The target is a YCII-related domain-containing protein, possibly just one domain of it. Its binding site is mostly helical, with a strand and an adjoining loop alongside. The binder is a nanobody, whose recognition loops are called CDR1, CDR2 and CDR3.

Target sequence: MKYVIFYESAENVAAKAPAFFAEHVEHYEGYAADGRLVMIGTFADAQADGAMAIFTSREAAEEFVNNDPFVLNGVVSAWTIKEWNEALTGDGD

Starting nanobody: QLQLVESGGGLVQAGGSMRLSCAASRNTITYLMGWHRQAPGKQRELVAKIFLGYIFYADSVKGRFTISRDNTKNTVYLQMNSLKVEDTAVYYCAALDFRRKEDYWGQGTQVTVSS

Structure prediction before any mutation:
């Protein structure tokens, strides 16, 4: 089971996001380093389609959004967390 | 360290098009990549920048220039359309490494727009 955050971009995201890139990168790198964050990125058009990130627990995903500089500073206007049932587990046991 | 090499500059008539390339020595997906330019006697100015799917353009180039990226080739592009004499400058590729808080710059490529 994984937990997927979906971000919606605020209006005029390209004008807002640059001021917080460094803090946002430091934020997600911490979760990647200890394995709580599996994948993170944006869709090709981040203004229209936003971004997503994949976590190993709901608690990690919730902590991430509540402390994300992009959320705290209005780069992201809304978020949701959805439970993801993995079909490709890599473990046949 | 990260190496950036610009190419694709040259002479073009006003109203024409040109595409610049910035080849990086390794993957730049986690860098803030950008194009800057410096005309003779002027300060270097931001033209466009890209981080993941976040794209920014200077007002003077909006609607005429497009920044894009091919991650399989470690290359960032600047497509320049409807060129004006005022676009004449040396164009530099830049990368900001958020982890090391370091900037990397190419050596630049000359773009000359003739009337």
């Amino acid at each position: 089971m994984k937990y997927v955050i979906f971000y919606e971009s605020a209006e005029n995201v390209a004008a807002k996001a640059p001021a917080f890139f460094a803090e946002h990168v430091e934020h997600y790198e911490g979760y990647a380093a200890d394995g709580r964050l599996v994948m993170i990125g944006t869709f090709a058009d981040a203004q229209a389609d936003g971004a997503m990130a994949i976590f190993t627990s709901r608690e990690a995903a919730e902590e991430f959004v509540n402390n994300d500089p992009f959320v705290l500073n209005g780069v992201v206007s809304a978020w949701t967390i959805k439970e993801w049932n993995e079909a490709l587990t890599g473990d046949g046991d | 360290q990260l190496q950036l090499v610009e190419s694709g500059g040259g002479l073009v008539q006003a109203g024409g098009s040109m595409r610049l390339s910035c080849a990086a020595s390794r993957n730049t997906i986690t860098y803030l990549m950008g194009w800057h330019r410096q005309a003779p006697g002027k300060q270097r100015e931001l033209v466009a920048k890209i981080f993941l799917g976040y794209i920014f353009y200077a007002d003077s180039v909006k609607g005429r220039f497009t920044i894009s990226r091919d991650n399989t080739k470690n290359t960032v592009y600047l497509q320049m359309n409807s060129l004006k004499v005022e676009d004449t400058a040396v164009y530099y590729c830049a990368a900001l490494d958020f982890r090391r808080k370091e900037d990397y710059w190419g050596q630049g490529t000359q773009v000359t727009v003739s009337s």

All structures and effects described here come from computation, not from experiment. Numbering runs sequentially along each chain and follows no antibody scheme.

At the start, the nanobody's Leu32, Phe51, Tyr54 and Phe98 gather around target Phe21. CDR2 also meets the target's strand at Thr42, while Arg99 in CDR3 forms a salt bridge with target Glu29. Each mutant is made from, and compared with, the best nanobody so far, called the incumbent.

## Mutant 1: Gly53 to Asp

Once Gly53 is changed to Asp, binding is expected to decrease sharply relative to the incumbent. The backbone of this CDR2 glycine hydrogen-bonds to target Thr42, whereas the mutant cannot be placed reliably on the target. Glycine allows close approaches and unusual backbone angles, and aspartate may interfere with either.

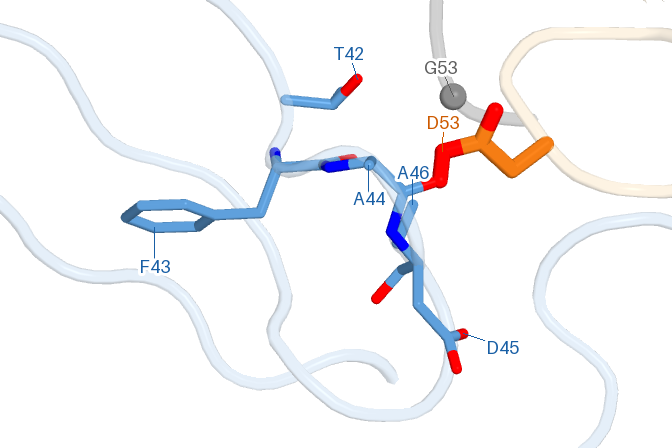
Gly53 to Asp, with the old residue in gray, the new side chain in orange and target Thr42 through Ala46 in blue. Dashes in these pictures mark polar contacts in a single prediction; the text follows the consensus of the predictions, so the two can differ.

## Mutant 2: Phe98 to Val

In terms of predicted binding, Phe98 to Val leaves the nanobody about on par with the incumbent. In CDR3, the phenylalanine lies against Phe21, Ala22 and Val25 on a target helix. Valine gives up target Ala22 but keeps the others, and the nanobody's Arg99 now touches target Val25. A smaller hydrophobic group seems adequate, but with no clear gain, Phe98 stays.

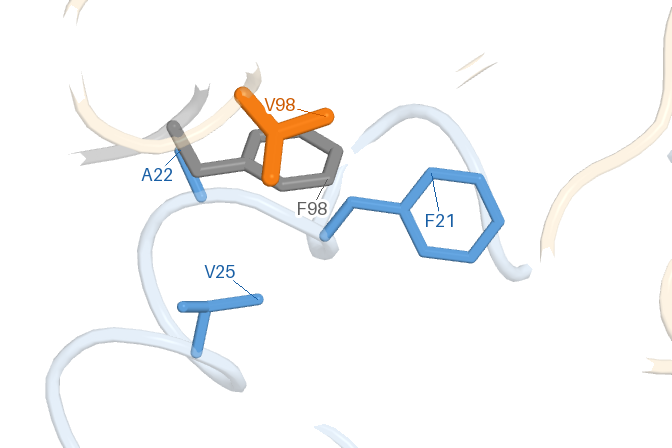
Phe98 to Val beside target Phe21, Ala22 and Val25.

## Mutant 3: Gly53 to Tyr, Phe98 to Ile

Carrying Gly53 to Tyr and Phe98 to Ile, the modelled complex appears far less stable than the incumbent. No dependable arrangement replaces the glycine's bond to the target strand and the phenylalanine's contacts with the helix. Since the similar valine is tolerated at 98, the bulky tyrosine is the likelier cause.

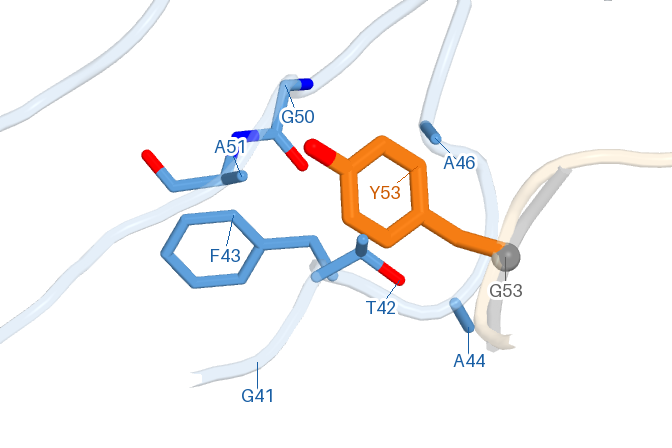
Gly53 to Tyr, laid onto the earlier design's pose, near target Thr42, Ala46 and Gly50.

## Mutant 4: Gly53 to Ala, Phe98 to Tyr

If Gly53 were changed to Ala and Phe98 to Tyr, binding would be expected to suffer severely. The binding geometry becomes too uncertain to assign new contacts. Even a methyl group may be too much beside target Thr42, although the substitution at 98 could share the blame.

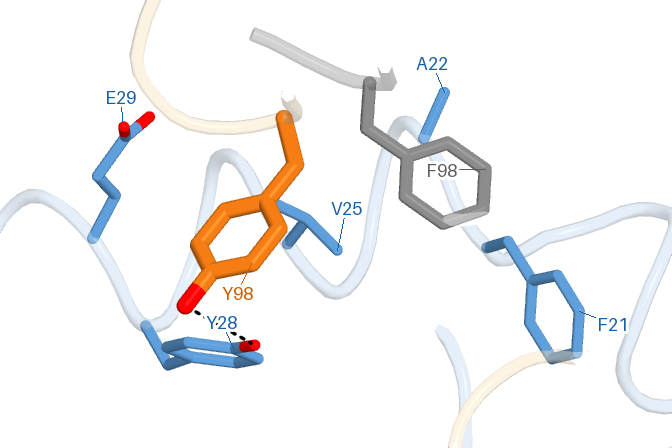
Phe98 to Tyr with target Phe21, Ala22, Val25, Tyr28 and Glu29.

## Mutant 5: Phe51 to Leu

With Phe51 changed to Leu, binding is expected to increase over the incumbent. The CDR2 phenylalanine touches target Phe21 and Val25, while leucine keeps only Phe21. Around it, the nanobody's Leu52 gains target Phe21, its Tyr54 gains target Ala14, and its Phe98 gains target Pro18. In exchange, its Leu32 and Tyr54 leave target Phe21, and its Lys49 leaves target Pro18.

A smaller side chain that is still hydrophobic may let the loops settle into a better fit. This mutant becomes the incumbent.

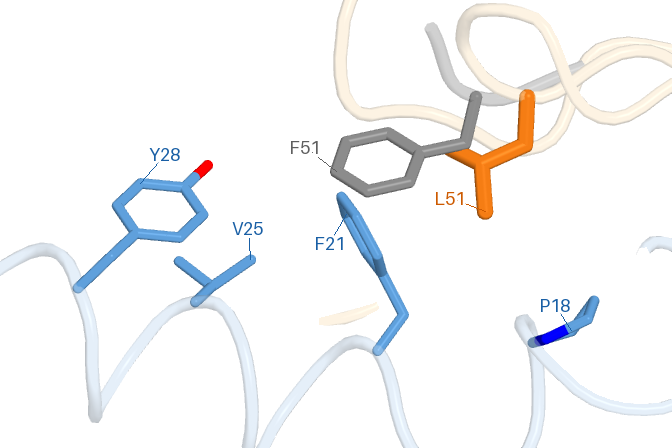
Phe51 to Leu with target Pro18, Phe21, Val25 and Tyr28.

## Mutant 6: Gly53 to Leu, Phe98 to Trp

Gly53 to Leu with Phe98 to Trp is predicted to make the nanobody a far poorer binder than the incumbent. In the incumbent, Gly53 bonds to the backbone of target Ala46 as well as to Thr42, and Phe98 rests on target Pro18 and Phe21. The mutant finds no trustworthy placement, plausibly because one or both larger side chains crowd the interface.

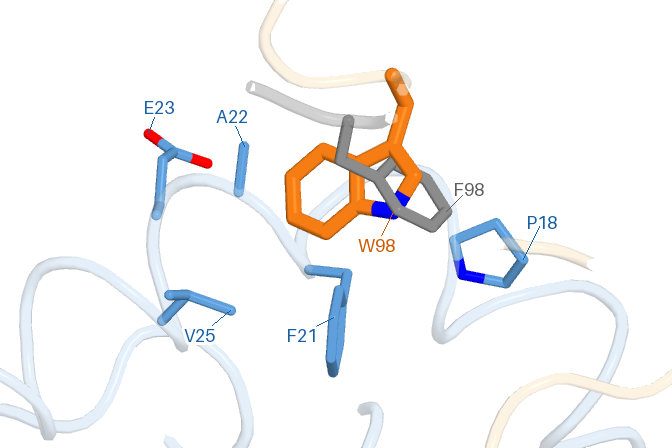
Phe98 to Trp, superimposed on the earlier design's pose, with target Pro18, Phe21, Ala22 and Val25.

## Mutant 7: Gly53 to Tyr, Arg99 to Lys

With Gly53 to Tyr and Arg99 to Lys, the computed complex looks much less stable than the incumbent. Lysine retains the positive charge that pairs with target Glu29, but the model is too uncertain to show whether that bridge or the backbone bonds at 53 survive. Tyrosine, much the more drastic substitution, is the stronger suspect.

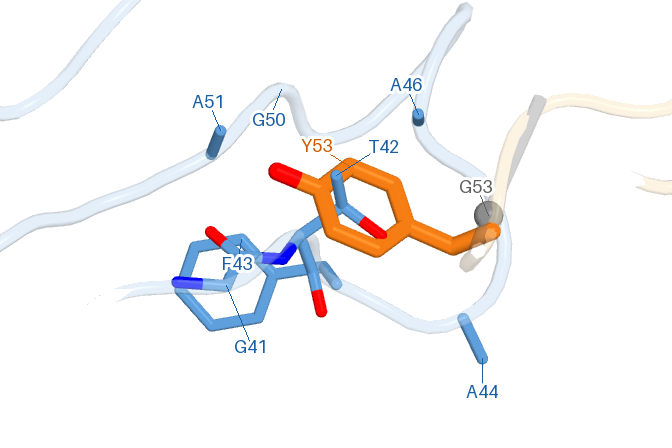
Gly53 to Tyr, overlaid on the earlier design's pose, with target Gly41 through Ala44 and Ala46.

## Mutant 8: Gly53 to Ile, Phe98 to Leu

Were Gly53 changed to Ile and Phe98 to Leu, predicted binding would be badly compromised. No credible bound structure emerges. Leucine preserves the hydrophobic character facing target Pro18 and Phe21, but isoleucine branches right beside the backbone and could obstruct the approach to target Thr42 and Ala46.

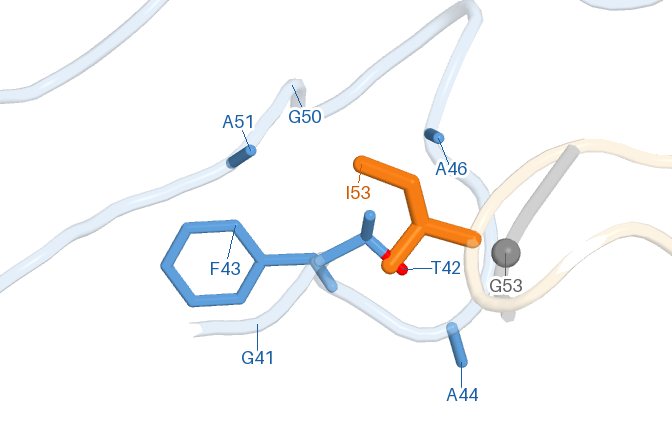
Gly53 to Ile, laid onto the earlier design's pose, near target Thr42, Phe43, Ala44 and Ala46.

## Mutant 9: Gly53 to Val, Phe56 to Leu

Once Gly53 to Val and Phe56 to Leu are introduced, binding is expected to fall far below that of the incumbent. Phe56, also in CDR2, only grazes target Ala14, and the mutant's own contacts cannot be read with confidence. Valine probably disturbs the backbone bonds at 53, which would mask any effect of leucine.

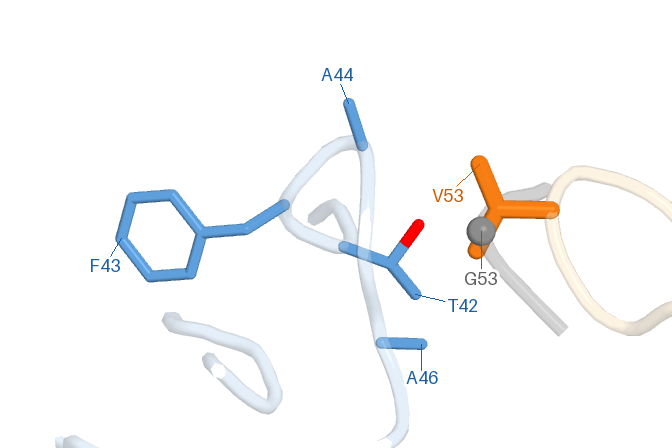
Gly53 to Val with target Thr42, Phe43, Ala44 and Ala46.

## Mutant 10: Thr30 to Leu

In predicted binding, Thr30 to Leu makes the nanobody superior to the incumbent. This CDR1 position touches target Phe21 both before and after, so the gain seems to lie in the quality of the contact. Leucine offers the aromatic ring a larger nonpolar surface, without threonine's hydroxyl. Leu30 joins Leu51 in the incumbent.

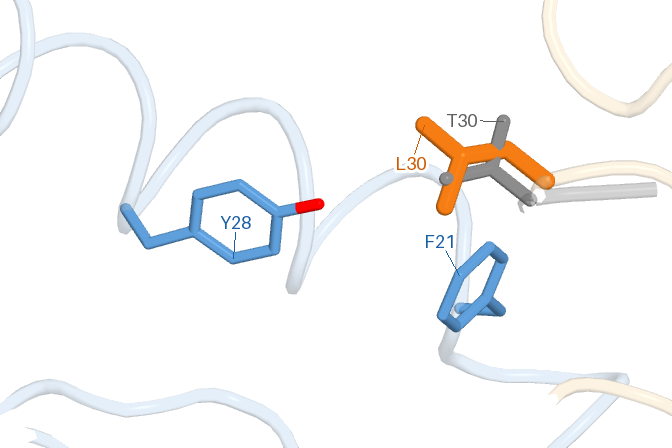
Thr30 to Leu beside target Phe21 and Tyr28.

## Mutant 11: Phe56 to Leu, Arg100 to Glu

Carrying Phe56 to Leu and Arg100 to Glu, the modelled complex appears more stable than the incumbent. Where phenylalanine merely brushes target Ala14, leucine nestles against Ala14 and Ala15, perhaps fitting their small methyl groups better than a flat ring does. Position 100 in CDR3 has no lasting target contact in either form, though reversing its charge could act indirectly. Neither substitution can be credited alone, and both are carried forward.

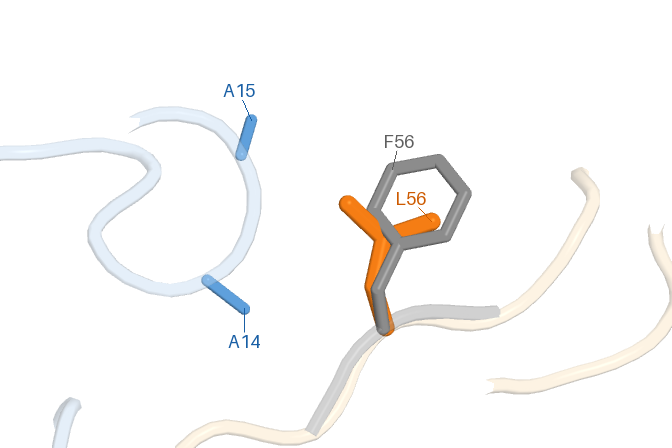
Phe56 to Leu beside target Ala14 and Ala15.

## Mutant 12: Leu30 to Asn, Leu56 to Phe

If Leu30 became Asn and Leu56 returned to Phe, binding would be expected to weaken greatly. Asparagine still reaches target Phe21, but presents a polar amide to the ring. Phenylalanine trades the snug contact with target Ala14 and Ala15 for a glancing one with Ala14. Poorer hydrophobic packing at both positions may contribute.

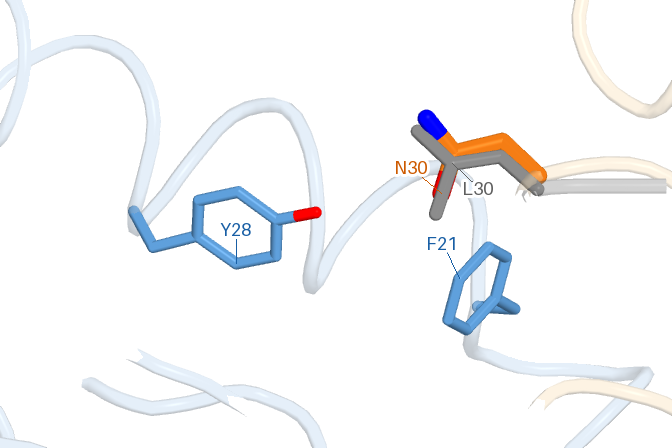
Leu30 to Asn beside target Phe21 and Tyr28.

## Mutant 13: Phe98 to Tyr

With Phe98 changed to Tyr, binding is expected to decrease relative to the incumbent. The ring's contacts shift along the target helix, from Pro18, Phe21 and Ala22 to Phe21, Ala22 and Val25. Meanwhile, the nanobody's Leu56 loses target Ala14 and Ala15. Accommodating the added hydroxyl may tilt the nanobody enough to loosen CDR2.

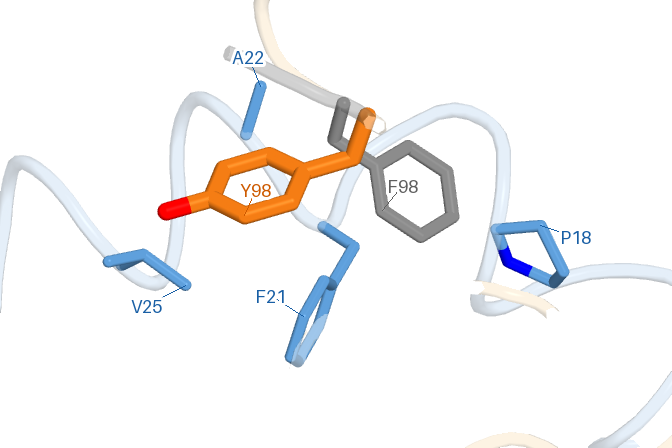
Phe98 to Tyr with target Pro18, Phe21, Ala22 and Val25.

## Mutant 14: Leu52 to Ala

As a binder, the Leu52 to Ala mutant is predicted to be far inferior to the incumbent. Leucine spans the target's helical Phe21 and strand residue Thr42, whereas alanine scarcely reaches Thr42. The nanobody's Leu56 also parts from target Ala14 and Ala15. New contacts from its Leu30 to target Val25 and its Leu51 to target Pro18 apparently cannot make up for the missing bulk.

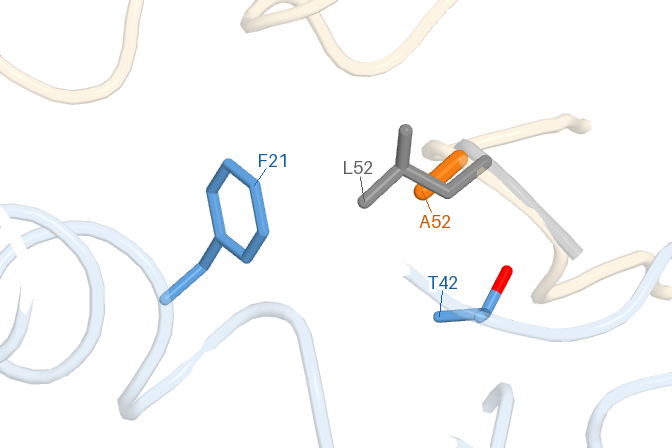
Leu52 to Ala with target Phe21 and Thr42.

## Mutant 15: Tyr54 to Leu

Bearing Tyr54 to Leu, the computed complex appears much less stable than the incumbent. The tyrosine sits among target Val13, Ala14, Ala17, Thr42, Ala46 and Phe70. Leucine loses Thr42 and Phe70 from that set, and the nanobody's Leu56 comes away from target Ala14 and Ala15. This pocket seems to need the reach of the aromatic side chain as well as hydrophobicity.

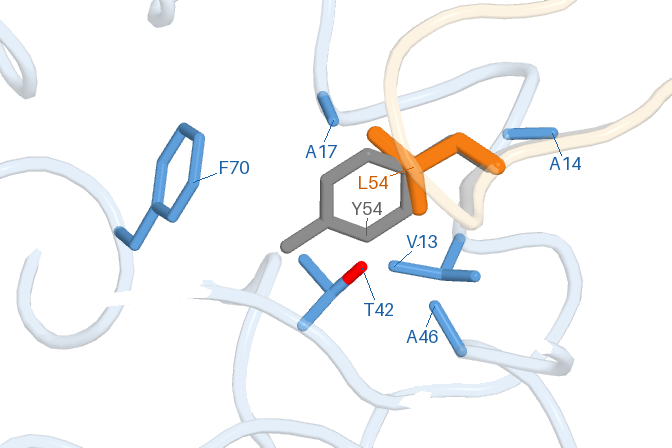
Tyr54 to Leu among target Val13, Ala14, Ala17, Thr42, Ala46 and Phe70.

## Mutant 16: Ile55 to Arg, Leu56 to Asp

If Ile55 to Arg and Leu56 to Asp were made, predicted binding would be compromised. Isoleucine only skims target Ala14 and Ala44, and arginine adds a hydrogen bond to the backbone of that Ala44. Aspartate keeps target Ala14 but loses Ala15. The cost of placing a charge against a nonpolar patch may outweigh the new bond.

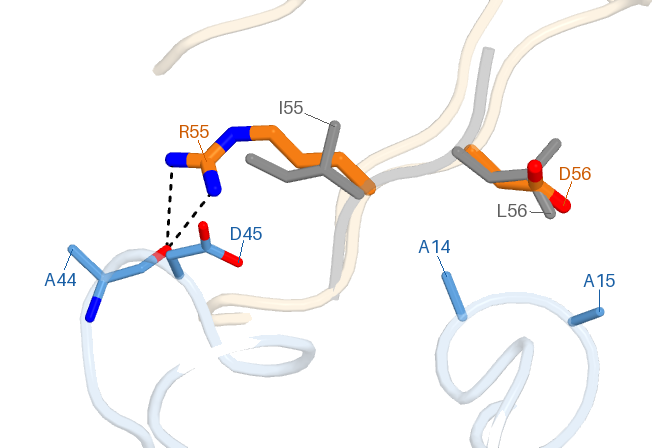
Leu56 to Asp and Ile55 to Arg with target Ala14, Ala15, Ala44 and Asp45.

## Mutant 17: Leu51 to Tyr, Arg99 to Thr

Once Leu51 to Tyr and Arg99 to Thr are combined, binding is expected to drop steeply from the incumbent's level. Short, uncharged threonine forfeits the salt bridge and makes only faint contact with target Val25 and Glu29. Tyrosine still meets target Phe21, and the nanobody's Tyr54 regains that ring, but its Leu30 and Leu52 lose it, and its Leu56 loses target Ala14. Both the missing charge pair and the disturbed packing could be responsible.

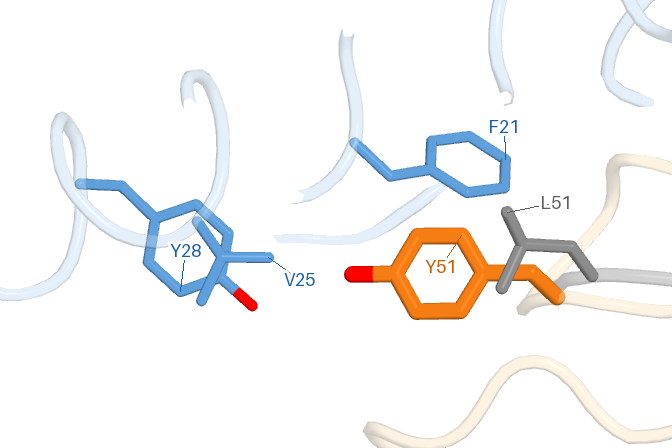
Leu51 to Tyr with target Phe21, Val25 and Tyr28.

## Mutant 18: Gly53 to Ser, Leu56 to Ile

In modelled binding, Gly53 to Ser with Leu56 to Ile leaves the nanobody far behind the incumbent. Serine hydrogen-bonds to target Thr42 and the backbone of target Phe43, and touches target Ala44. However, the backbone bond to target Ala46 disappears, and the nanobody's Tyr54 loses target Phe70. Isoleucine retains target Ala14 and Ala15, so the likelier explanation is that serine displaces the CDR2 loop despite its new contacts.

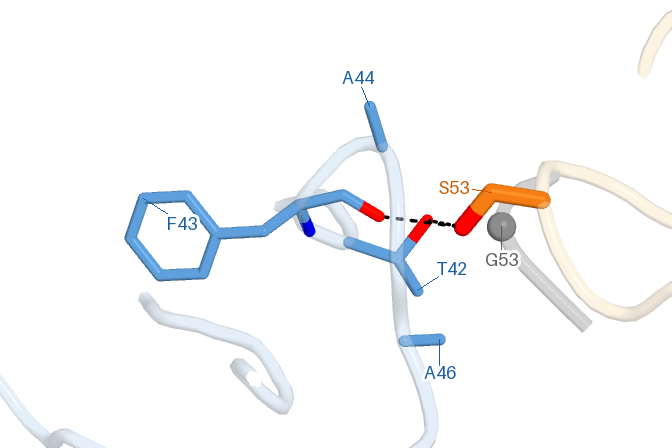
Gly53 to Ser with target Thr42, Phe43, Ala44 and Ala46.

## Mutant 19: Tyr31 to Phe, Leu96 to Tyr

Carrying Tyr31 to Phe and Leu96 to Tyr, the predicted complex appears more stable than the incumbent. Neither position, in CDR1 and CDR3 respectively, touches the target consistently before or after, so the contacts do not explain the gain. An effect on loop shape is possible. Both substitutions are kept.

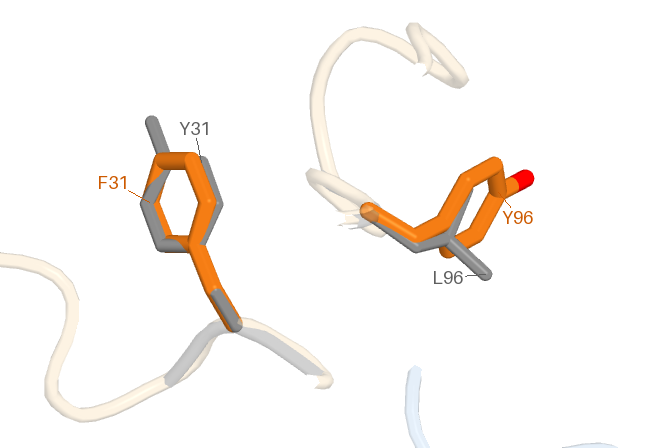
Tyr31 to Phe and Leu96 to Tyr, with no target residue near enough to be drawn.

## The resulting design and what the target favors

Mutant 19 is the best design overall and is predicted to bind far better than the starting nanobody. It carries Thr30 to Leu, Tyr31 to Phe, Phe51 to Leu, Phe56 to Leu, Leu96 to Tyr and Arg100 to Glu.

Final sequence: QLQLVESGGGLVQAGGSMRLSCAASRNTILFLMGWHRQAPGKQRELVAKILLGYILYADSVKGRFTISRDNTKNTVYLQMNSLKVEDTAVYYCAAYDFREKEDYWGQGTQVTVSS

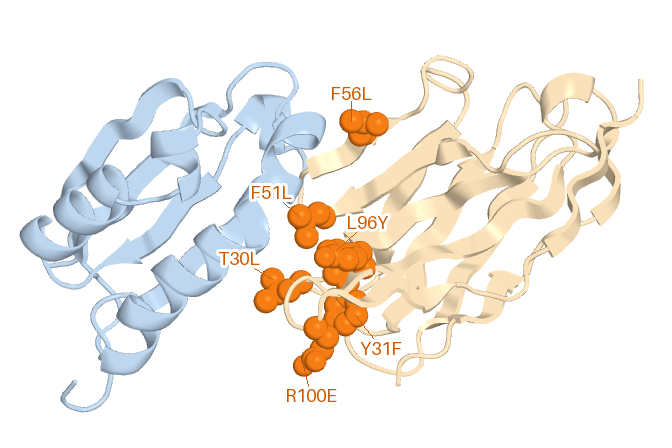
The whole final complex, with the target in pale blue, the nanobody in pale orange and side chains that differ from the start as orange spheres.

The predictions favor a hydrophobic cluster around target Phe21, built from leucines at nanobody positions 30, 51 and 52 together with Phe98. Valine does about as well at 98 in the starting design, while tyrosine does worse in a later one. In CDR2, they favor Gly53 for backbone bonds to target Thr42 and Ala46, Tyr54 for its reach to target Phe70, and Leu56 against target Ala14 and Ala15. Arg99 supplies the positive charge opposite target Glu29. The support for the nanobody's Leu56 and Arg99 comes only from paired substitutions, as does that for its Phe31, Tyr96 and Glu100 outside the contact surface.

Above all, the predictions argue against replacing Gly53, since every mutant that does so fares far worse. They also disfavor shrinking the nanobody's Leu52 or Tyr54 and, less certainly, placing a polar group at 30, a negative charge at 56, an aromatic ring at 51 or 56, or a short neutral side chain at 99.